The target is the putative carnobacteriocin-BM1 immunity protein from Carnobacterium: MIKDEKINKIYALVKSALDNTDVKNDKKLSLLLMRIQETSINGELFYDYKKELQPAISMYSIQHNFRVPDDLVKLLALVQTPKAWSGF

The starting antibody Fv, numbered sequentially along its heavy (H:) and light (L:) chains, is: VH: EVQLVQSGAEVKKPGSSVKVSCKASGYTFSDLVLSWVRQAPGQGLEWMGVINPSKGITNYAQKFQGRVTITADESTSTAYMELSSLRSEDTAVYYCARLNIEGGGTFDYWGQGTLVTVSS VL: NFMLTQPHSVSESPGKTVTISCTRSSGSIEDNYVQWYQQRPGSAPTTVIYENDERPSGVPDRFSGSIDSSSNSASLTISGLKTEDEADYYCQSLFTGTVISVFGGGTKLTVL

The predicted pose of the binder on its target:
């Protein structure tokens, strides 16, 4: 149940982020987001995407006055190695 | 092979401006962002701002907003930091440093530093 | 956004182990990579740890990095301490999804 709620939130955040034209037009970031979306359907969201997503968002920010859409900030927090995996 | 070579030490009076250069070699200058970081005597490292050399887009720490201007010249592979309205507390070593975004956001190469002394 | 807090100084004897902490003020230490730099007097900083626990080529394996979620901190550990390890050490992160850096206040390591 908690996993299903997290998956649904991640899917919604990715869909919302991809509706942003600037995000959609960033080739590397948009391809990564579509991969995360596909992985969320398969239930593999506890993999650590930090190595890939953080630099992709940082590179996006460089092209957009160093600003990051809120959906991407929220998404990054959800797809990193979760505290639930660490047994907190 | 990657090198960041900065301009020499400067002595300035309060109220004046200083412009420090940072010449990059050993990589494609426009591919990576450069930051400026300063260090007052006996103090820690203080991030000042960043430039994307390919577009000239900058972001400055709030403390320096309005006094700092960071620029880049792609033709010479050189970044510049200009600090205006100098005060004695601006006495510091000024570093340029290259940000490795795909290396976790580490500064993988630093210039040798430029001492700027502000005294009356 | 967040601050990184380090002890002002630490000291330890040659051959021993020292740990330097870097405590994050808000949000989780797990959310952003932590880097560590060594700075000897009169020199620019050099990277000793990046991405929490990775060593650049040429950095001895007696340098290690770690993250502790319960204390919301990162640590730099130097084992087999040598006199040449006497330096200032800084932790650093980017703010989430940006290129804006925050540095810890720095820790002076004295090797007695």
């Amino acid at each position: 149940m908690i996993k299903d709620e997290k998956i649904n939130k991640i899917y919604a955040l990715v869909k919302s982020a991809l509706d942003n034209t600037d995000v959609k037009n960033d080739k590397k970031l948009s391809l990564l987001l579509m991969r995360i979306q596909e992985t969320s359907i398969n239930g593999e969201l506890f993999y650590d995407y930090k190595k890939e997503l953080q630099p992709a968002i940082s590179m996006y920010s460089i092209q957009h006055n160093f600003r990051v859409p809120d959906d991407l900030v929220k998404l990054l927090a959800l797809v990193q190695t979760p505290k639930a995996w660490s047994g907190f | 092979e990657v090198q960041l070579v900065q301009s020499g030490a400067e002595v300035k009076k309060p109220g004046s401006s200083v412009k420090v250069s940072c010449k990059a070699s050993g990589y494609t200058f426009s591919d990576l962002v450069l930051s400026w970081v300063r260090q007052a005597p006996g103090q820690g490292l203080e991030w000042m701002g960043v430039i994307n050399p390919s577009k000239g887009i900058t972001n400055y720490a709030q403390k320096f907003q309005g006094r700092v201007t960071i620029t880049a010249d792609e033709s010479t592979s050189t970044a510049y930091m200009e600090l205006s309205s100098l005060r004695s507390e601006d006495t510091a070593v000024y570093y340029c440093a290259r940000l490795n975004i795909e290396g976790g956001g580490t500064f993988d190469y630093w210039g040798q530093g430029t001492l700027v002394t502000v005294s009356s | 956004n967040f601050m990184l807090t380090q002890p002002h100084s630490v000291s330890e004897s040659p051959g021993k182990t020292v740990t330097i902490s870097c405590t994050r003020s808000s949000g989780s230490i797990e959310d952003n990579y932590v880097q560590w730099y060594q700075q000897r007097p009169g020199s620019a900083p050099t990277t000793v740890i990046y991405e929490n626990d990775e060593r650049p080529s040429g950095v001895p394996d007696r340098f290690s990095g770690s993250i502790d979620s319960s204390s919301n901190s990162a640590s730099l550990t130097i084992s087999g301490l040598k006199t040449e390890d006497e330096a200032d050490y800084y932790c650093q992160s980017l703010f989430t999804g940006t290129v804006i850096s925050v540095f810890g206040g720095g820790t002076k390591l004295t090797v007695l």

Every structure here is a prediction, and every effect on binding is computed from those structures rather than measured.

Which binds the target more strongly, the starting design or its H:I57->N variant? The variant is predicted to be far stronger. With isoleucine at this CDR-H2 position, the antibody has no reliable placement on the target. With asparagine it settles into place, with H:N57 against target F66. The site may prefer a small polar side chain to a greasy one. This becomes the working design.

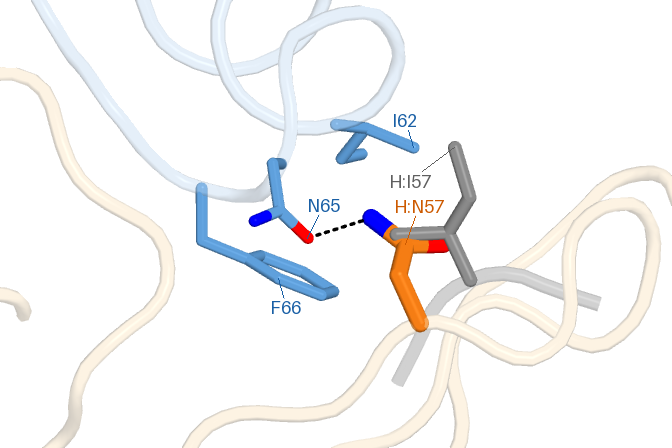
H:I57->N is shown near target I62, N65 and F66, with the old side chain gray, the new one orange and target residues blue. Throughout, dashed lines are the polar contacts of just the one model drawn; the description keeps to bonds found in a majority of the models.

What happens to binding when the antibody carries L:V99->I? Predicted binding deteriorates, so valine stays. Either residue at this CDR-L3 position rests on target I62 and F66. The extra methyl group finds no new partner, and the contacts alone do not explain the loss.

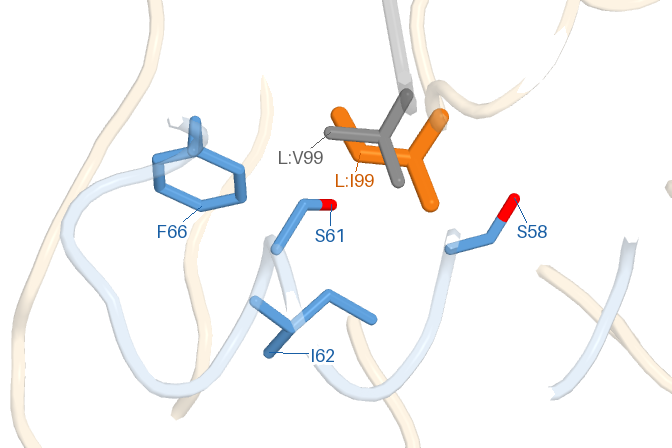
L:V99->I is shown beside target S58, S61, I62 and F66.

Does H:I101->F gain or lose affinity compared with the working design? It loses predicted affinity and is dropped. In CDR-H3, both side chains lie on the helical target residues P55, S58, M59 and I62. The variant even adds contacts elsewhere, with target K50, Q54 and P55. Perhaps a flat ring fits this surface less well than a branched aliphatic group, though the contacts do not show it.

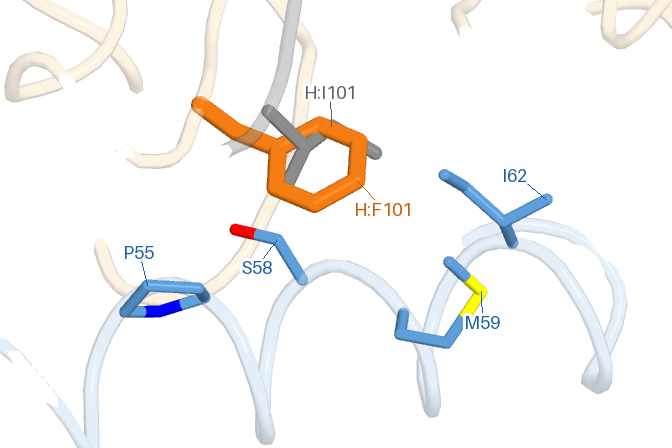
H:I101->F is shown against target P55, S58, M59 and I62.

How does H:V50->Y rank against the working design? The working design is predicted to bind far more strongly, and it stands. H:V50, in CDR-H2, touches target F66, whereas with tyrosine the complex no longer has a dependable arrangement. A likely reading is that there is no room here for a large phenolic ring.

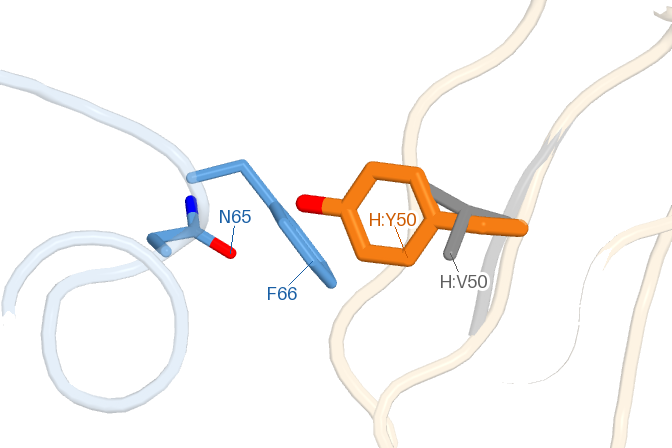
H:V50->Y is overlaid on the earlier design's pose, near target N65 and F66.

What does L:E30->G do to binding? Binding is expected to stay about level, and we keep glutamate. This CDR-L1 residue makes a backbone hydrogen bond to target K50, and glycine makes it too. A main-chain contact can survive the removal of a side chain, which probably explains why so little changes.

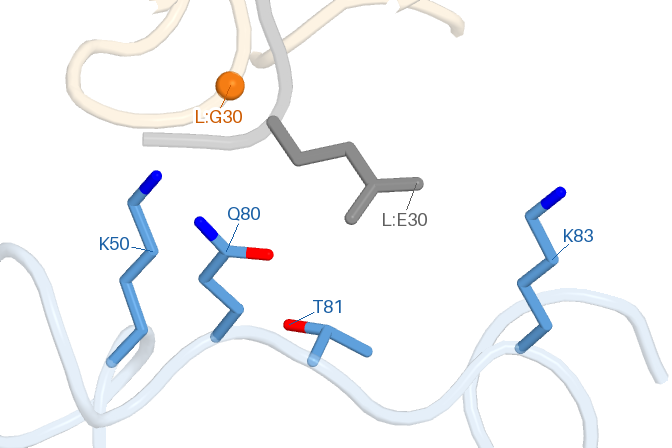
L:E30->G is shown with target K50, Q80, T81 and K83.

Is affinity gained or lost with H:N52->W? Neither; computed affinity is roughly conserved, and the mutation is left behind. Tryptophan in CDR-H2 leans on target I62 just as asparagine does, while H:I101 loses touch with target M59. The position seems to accommodate a large ring without profiting from it.

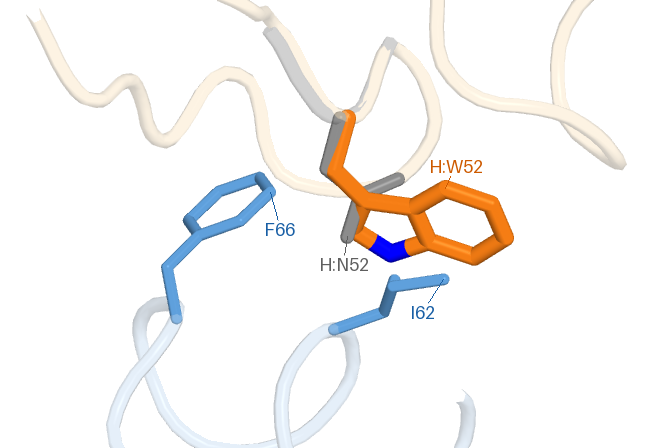
H:N52->W is shown next to target I62 and F66.

Which is the stronger binder, the working design or L:S28->K + L:V99->L? The variant appears stronger in the prediction, and both mutations carry forward. In CDR-L1, neither L:S28 nor L:K28 holds a lasting contact with the target. L:L99 keeps valine's packing on target I62 and F66 and also reaches S58.

Elsewhere, L:E54 gains a salt bridge to target K51 and L:T96 settles against target Q54 and I57, while backbone hydrogen bonds from L:D31 to target K50 and from L:T98 to target S58 disappear. The light chain seems to reseat slightly, and we cannot credit either mutation alone.

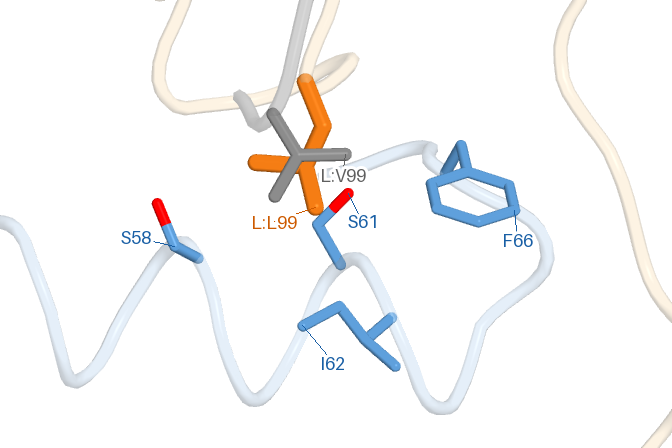
L:V99->L is shown among target S58, S61, I62 and F66.

How does binding respond to H:N57->T + L:E30->G? It is predicted to hold about steady, so the working design is unchanged. H:N57 hydrogen-bonds to the backbone of target I62 and rests on F66, whereas threonine only grazes N65 and F66. L:G30 keeps the backbone bond to target K50 and adds one to Q80, while L:T96 loses its own to target S58. Since L:E30->G made little difference earlier, threonine looks like an acceptable small polar substitute at H:57.

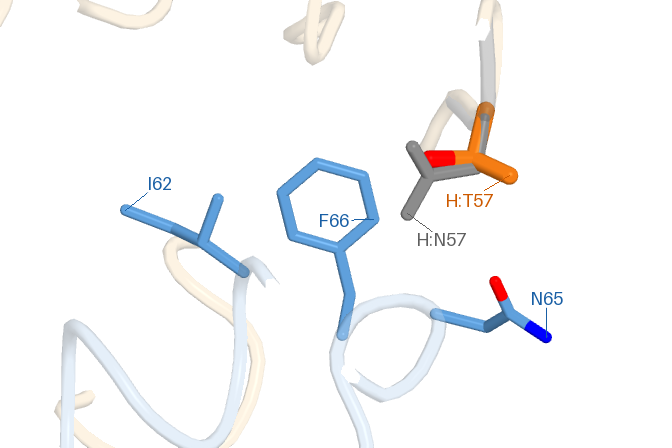
H:N57->T is shown near target I62, N65 and F66.

Does H:V33->L raise or lower affinity? It lowers predicted affinity sharply, and valine remains. Both versions of this CDR-H1 residue press on target I62, so the contacts offer no direct explanation. Possibly valine already fills the available space, and the longer leucine crowds the target helix.

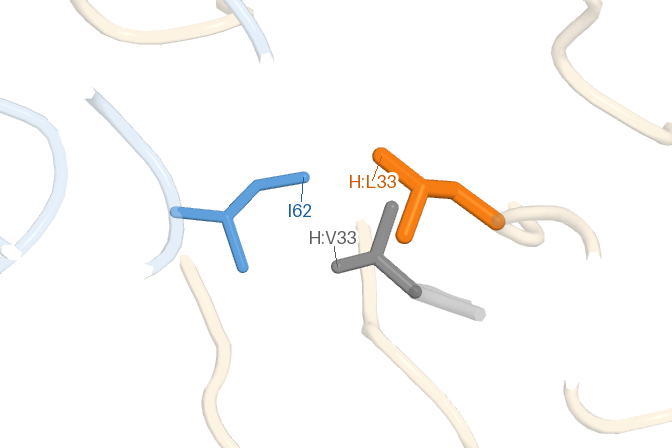
H:V33->L is shown facing target I62.

Where does H:N57->L + L:T98->L rank beside the working design? Its modelled binding is far weaker, and we discard it. H:L57 lies against target N65 and F66, but its side chain cannot make asparagine's hydrogen bond to the I62 backbone. In CDR-L3, either residue at L:98 merely brushes target S61 and F66.

L:G97 gains a backbone bond to target S58, but H:K55 loses its bond to the target Q63 backbone, L:Y33 leaves target Q54, and the salt bridge from L:E54 to target K51 breaks. The result echoes the poor showing of isoleucine at H:57, although the light-chain mutation may share the blame.

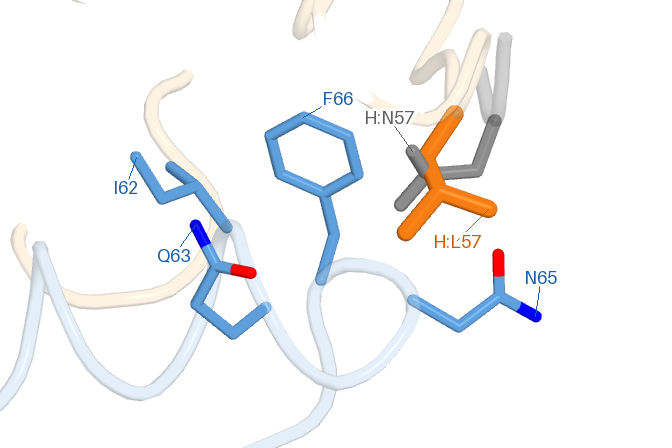
H:N57->L is shown with target I62, Q63, N65 and F66.

What becomes of binding with H:E102->D? The prediction is that it stays about the same, and glutamate is retained. H:E102, in CDR-H3, lies against target P55, which the shorter aspartate hardly reaches. The negative charge is preserved, and that bit of packing apparently matters little.

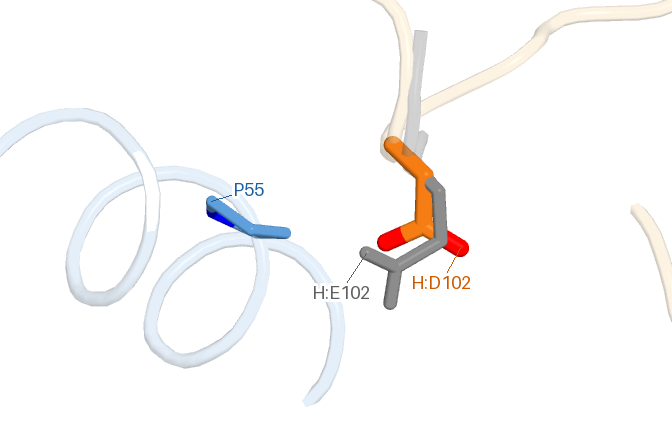
H:E102->D is shown beside target P55.

Does the L:L99->W variant gain affinity or lose it? It loses a great deal of computed affinity and is set aside. Tryptophan still covers target S58, I62 and F66 and adds a hydrogen bond to S61, while H:V33 now reaches target F66. But H:I101 comes away from target S58, L:E30 loses its backbone bond to target K50, and L:E54 its salt bridge to target K51. The bulky indole may make room for itself at the expense of both chains' contacts.

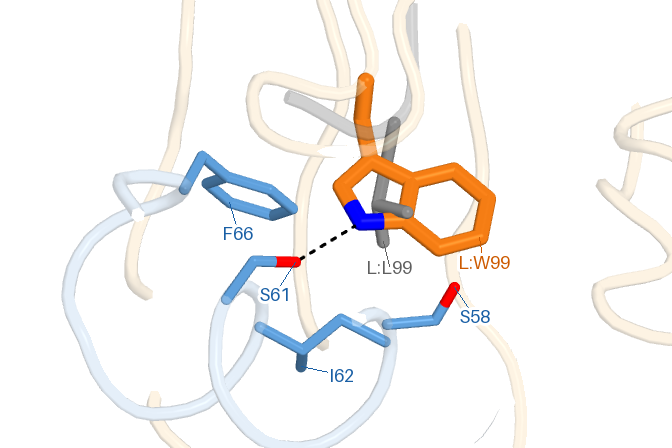
L:L99->W is shown against target S58, S61, I62 and F66.

Which holds the target more tightly, L:G97->L or the working design? The variant does, by prediction, and it becomes the working design. Glycine at this CDR-L3 position offers only a backbone hydrogen bond to target S61. Leucine keeps that bond and extends onto target V68, V73 and L76. Covering this hydrophobic patch plausibly accounts for the gain.

Around it, H:N57 trades target F66 for N65 and L:D31 meets target Q80, while H:V50 leaves target F66 and L:Y33 leaves target Q54.

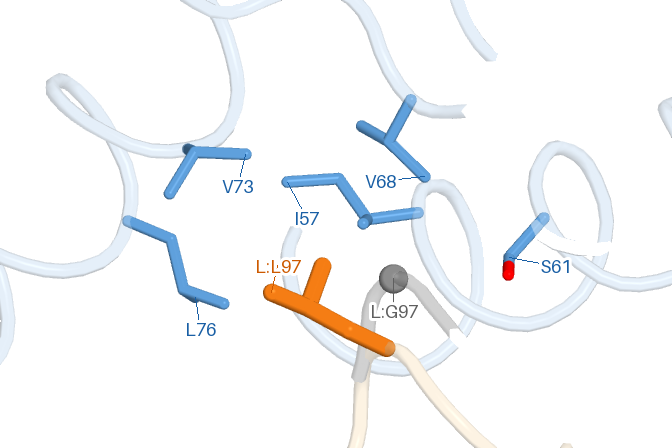
L:G97->L is shown with target I57, S61, V68, V73 and L76.

What happens when the antibody carries L:E51->D + L:L97->R? Predicted binding deteriorates badly, and neither mutation is kept. In CDR-L2, L:E51 forms a salt bridge with target K51, while the shorter aspartate has no stable partner. L:R97 keeps the bond to target S61 and the packing on V68 and V73. It adds a hydrogen bond to the target V68 backbone and a salt bridge with D70, but gives up L76.

CDR-H2 gains contacts with target I62 and F66, and L:Y33 loses target K50. The cost could come from the broken salt bridge, from placing a charge on a hydrophobic patch, or from both.

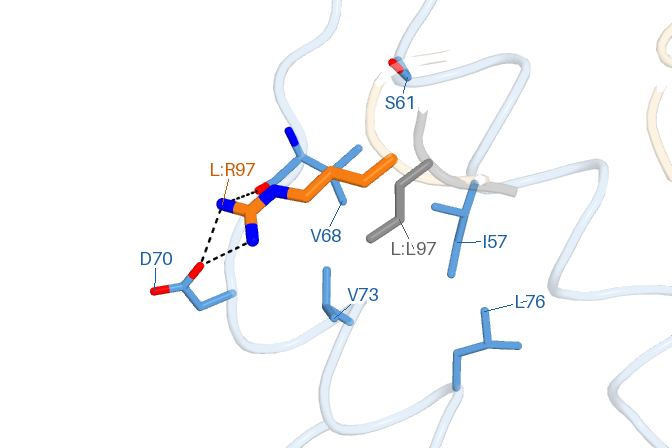
L:L97->R is shown with target I57, S61, V68, D70, V73 and L76.

Does affinity rise or fall with H:N52->L + L:L99->V? Modelled affinity rises, and both mutations join the working design. Where H:N52 touches only target I62, leucine spans M59, I62 and Q63. L:V99 holds on to target S58 and F66 but lets go of I62, which H:V50 and H:N57 now pack against. H:N57 also replaces H:K55 in bonding to the target Q63 backbone. Broader nonpolar coverage of the helix by CDR-H2 is a reasonable explanation, but this design does not separate the two mutations.

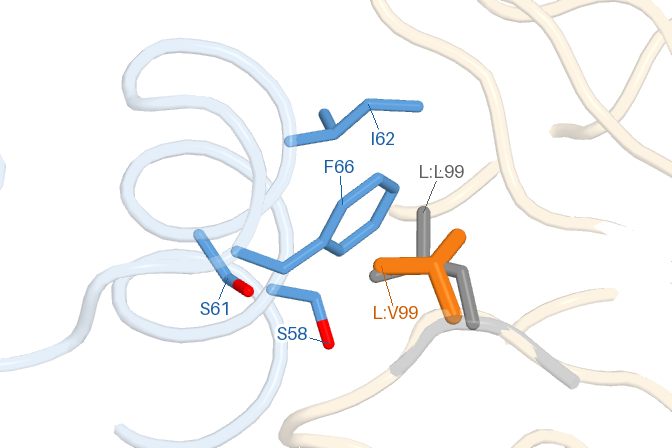
L:L99->V is shown near target S58, S61, I62 and F66.

Which ranks higher for binding, H:I51->L or the working design? Neither; they look equivalent in the prediction, and isoleucine stays. Both isomers make only glancing contact with target I62 from CDR-H2. H:V33 and H:N57 lose their packing on that same target residue, at no evident cost.

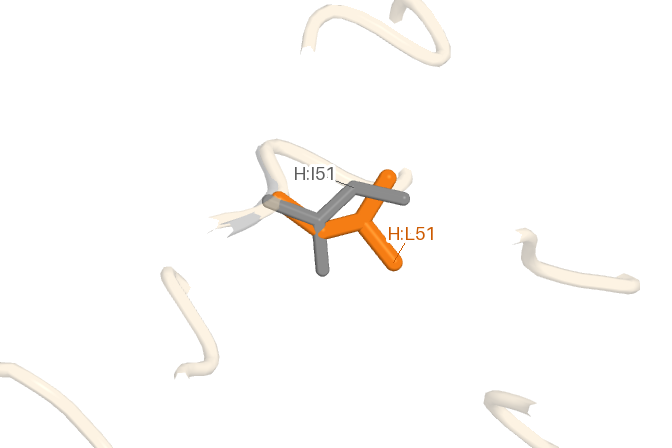
H:I51->L is shown with no target residue close enough to be drawn.

How does binding change with L:Y33->V + L:L97->F? It is expected to remain about level, so the pair is not adopted. L:Y33, in CDR-L1, lies along target K50 and K51, where valine makes no consistent contact. L:F97 preserves the backbone bond to target S61, covers V68, V73 and L76, and adds I57, while L:T96 gains a hydrogen bond to target Q54. A loss and a gain may cancel, or both mutations may be nearly neutral.

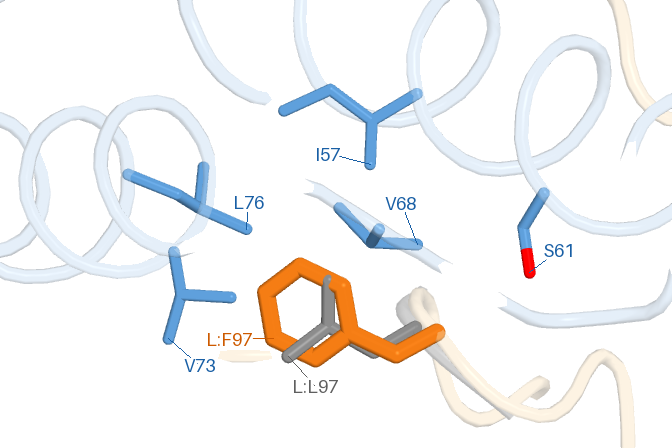
L:L97->F is shown among target I57, S61, V68, V73 and L76.

The best design overall, predicted to bind far more strongly than the start, carries H:N52->L + H:I57->N + L:S28->K + L:G97->L: VH: EVQLVQSGAEVKKPGSSVKVSCKASGYTFSDLVLSWVRQAPGQGLEWMGVILPSKGNTNYAQKFQGRVTITADESTSTAYMELSSLRSEDTAVYYCARLNIEGGGTFDYWGQGTLVTVSS VL: NFMLTQPHSVSESPGKTVTISCTRSSGKIEDNYVQWYQQRPGSAPTTVIYENDERPSGVPDRFSGSIDSSSNSASLTISGLKTEDEADYYCQSLFTLTVISVFGGGTKLTVL

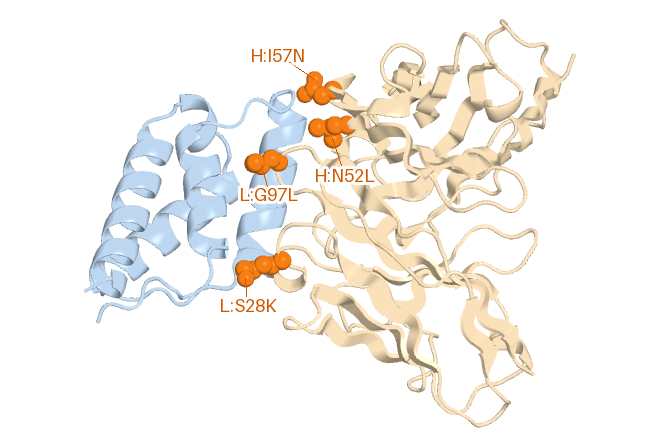
The whole final complex is shown with the target pale blue, the binder pale orange and the side chains that differ from the start as orange spheres.

So what does this target want from a binder? The predictions favor closely fitted aliphatic side chains along the target's helical surface from P55 to Q63 and at the adjoining loop residue F66. H:V33, H:V50 and H:L52 gather around target I62, H:I101 covers target P55, S58 and M59, and L:V99 meets target S58 and F66, where leucine also serves. At H:57 they favor a small polar residue, with asparagine bonding to the target backbone at I62 and Q63.

They also favor a hydrophobic side chain at L:97, leucine or possibly phenylalanine, over target V68, V73 and L76. Backbone hydrogen bonds from L:E30, L:D31, L:T96 and L:L97 accompany this packing, while L:Y33 lies on target K50 and K51, L:K28 touches target P82, and H:E102 pairs with target K28.

The predictions argue against extra bulk at the positions that seem snug: leucine at H:33, tyrosine at H:50, phenylalanine at H:101, and isoleucine or tryptophan at L:99. They disfavor a greasy residue at H:57, and the combination of aspartate at L:51 with arginine at L:97. Several of those variants add contacts and still lose predicted affinity, so a new contact has to be weighed against what it displaces.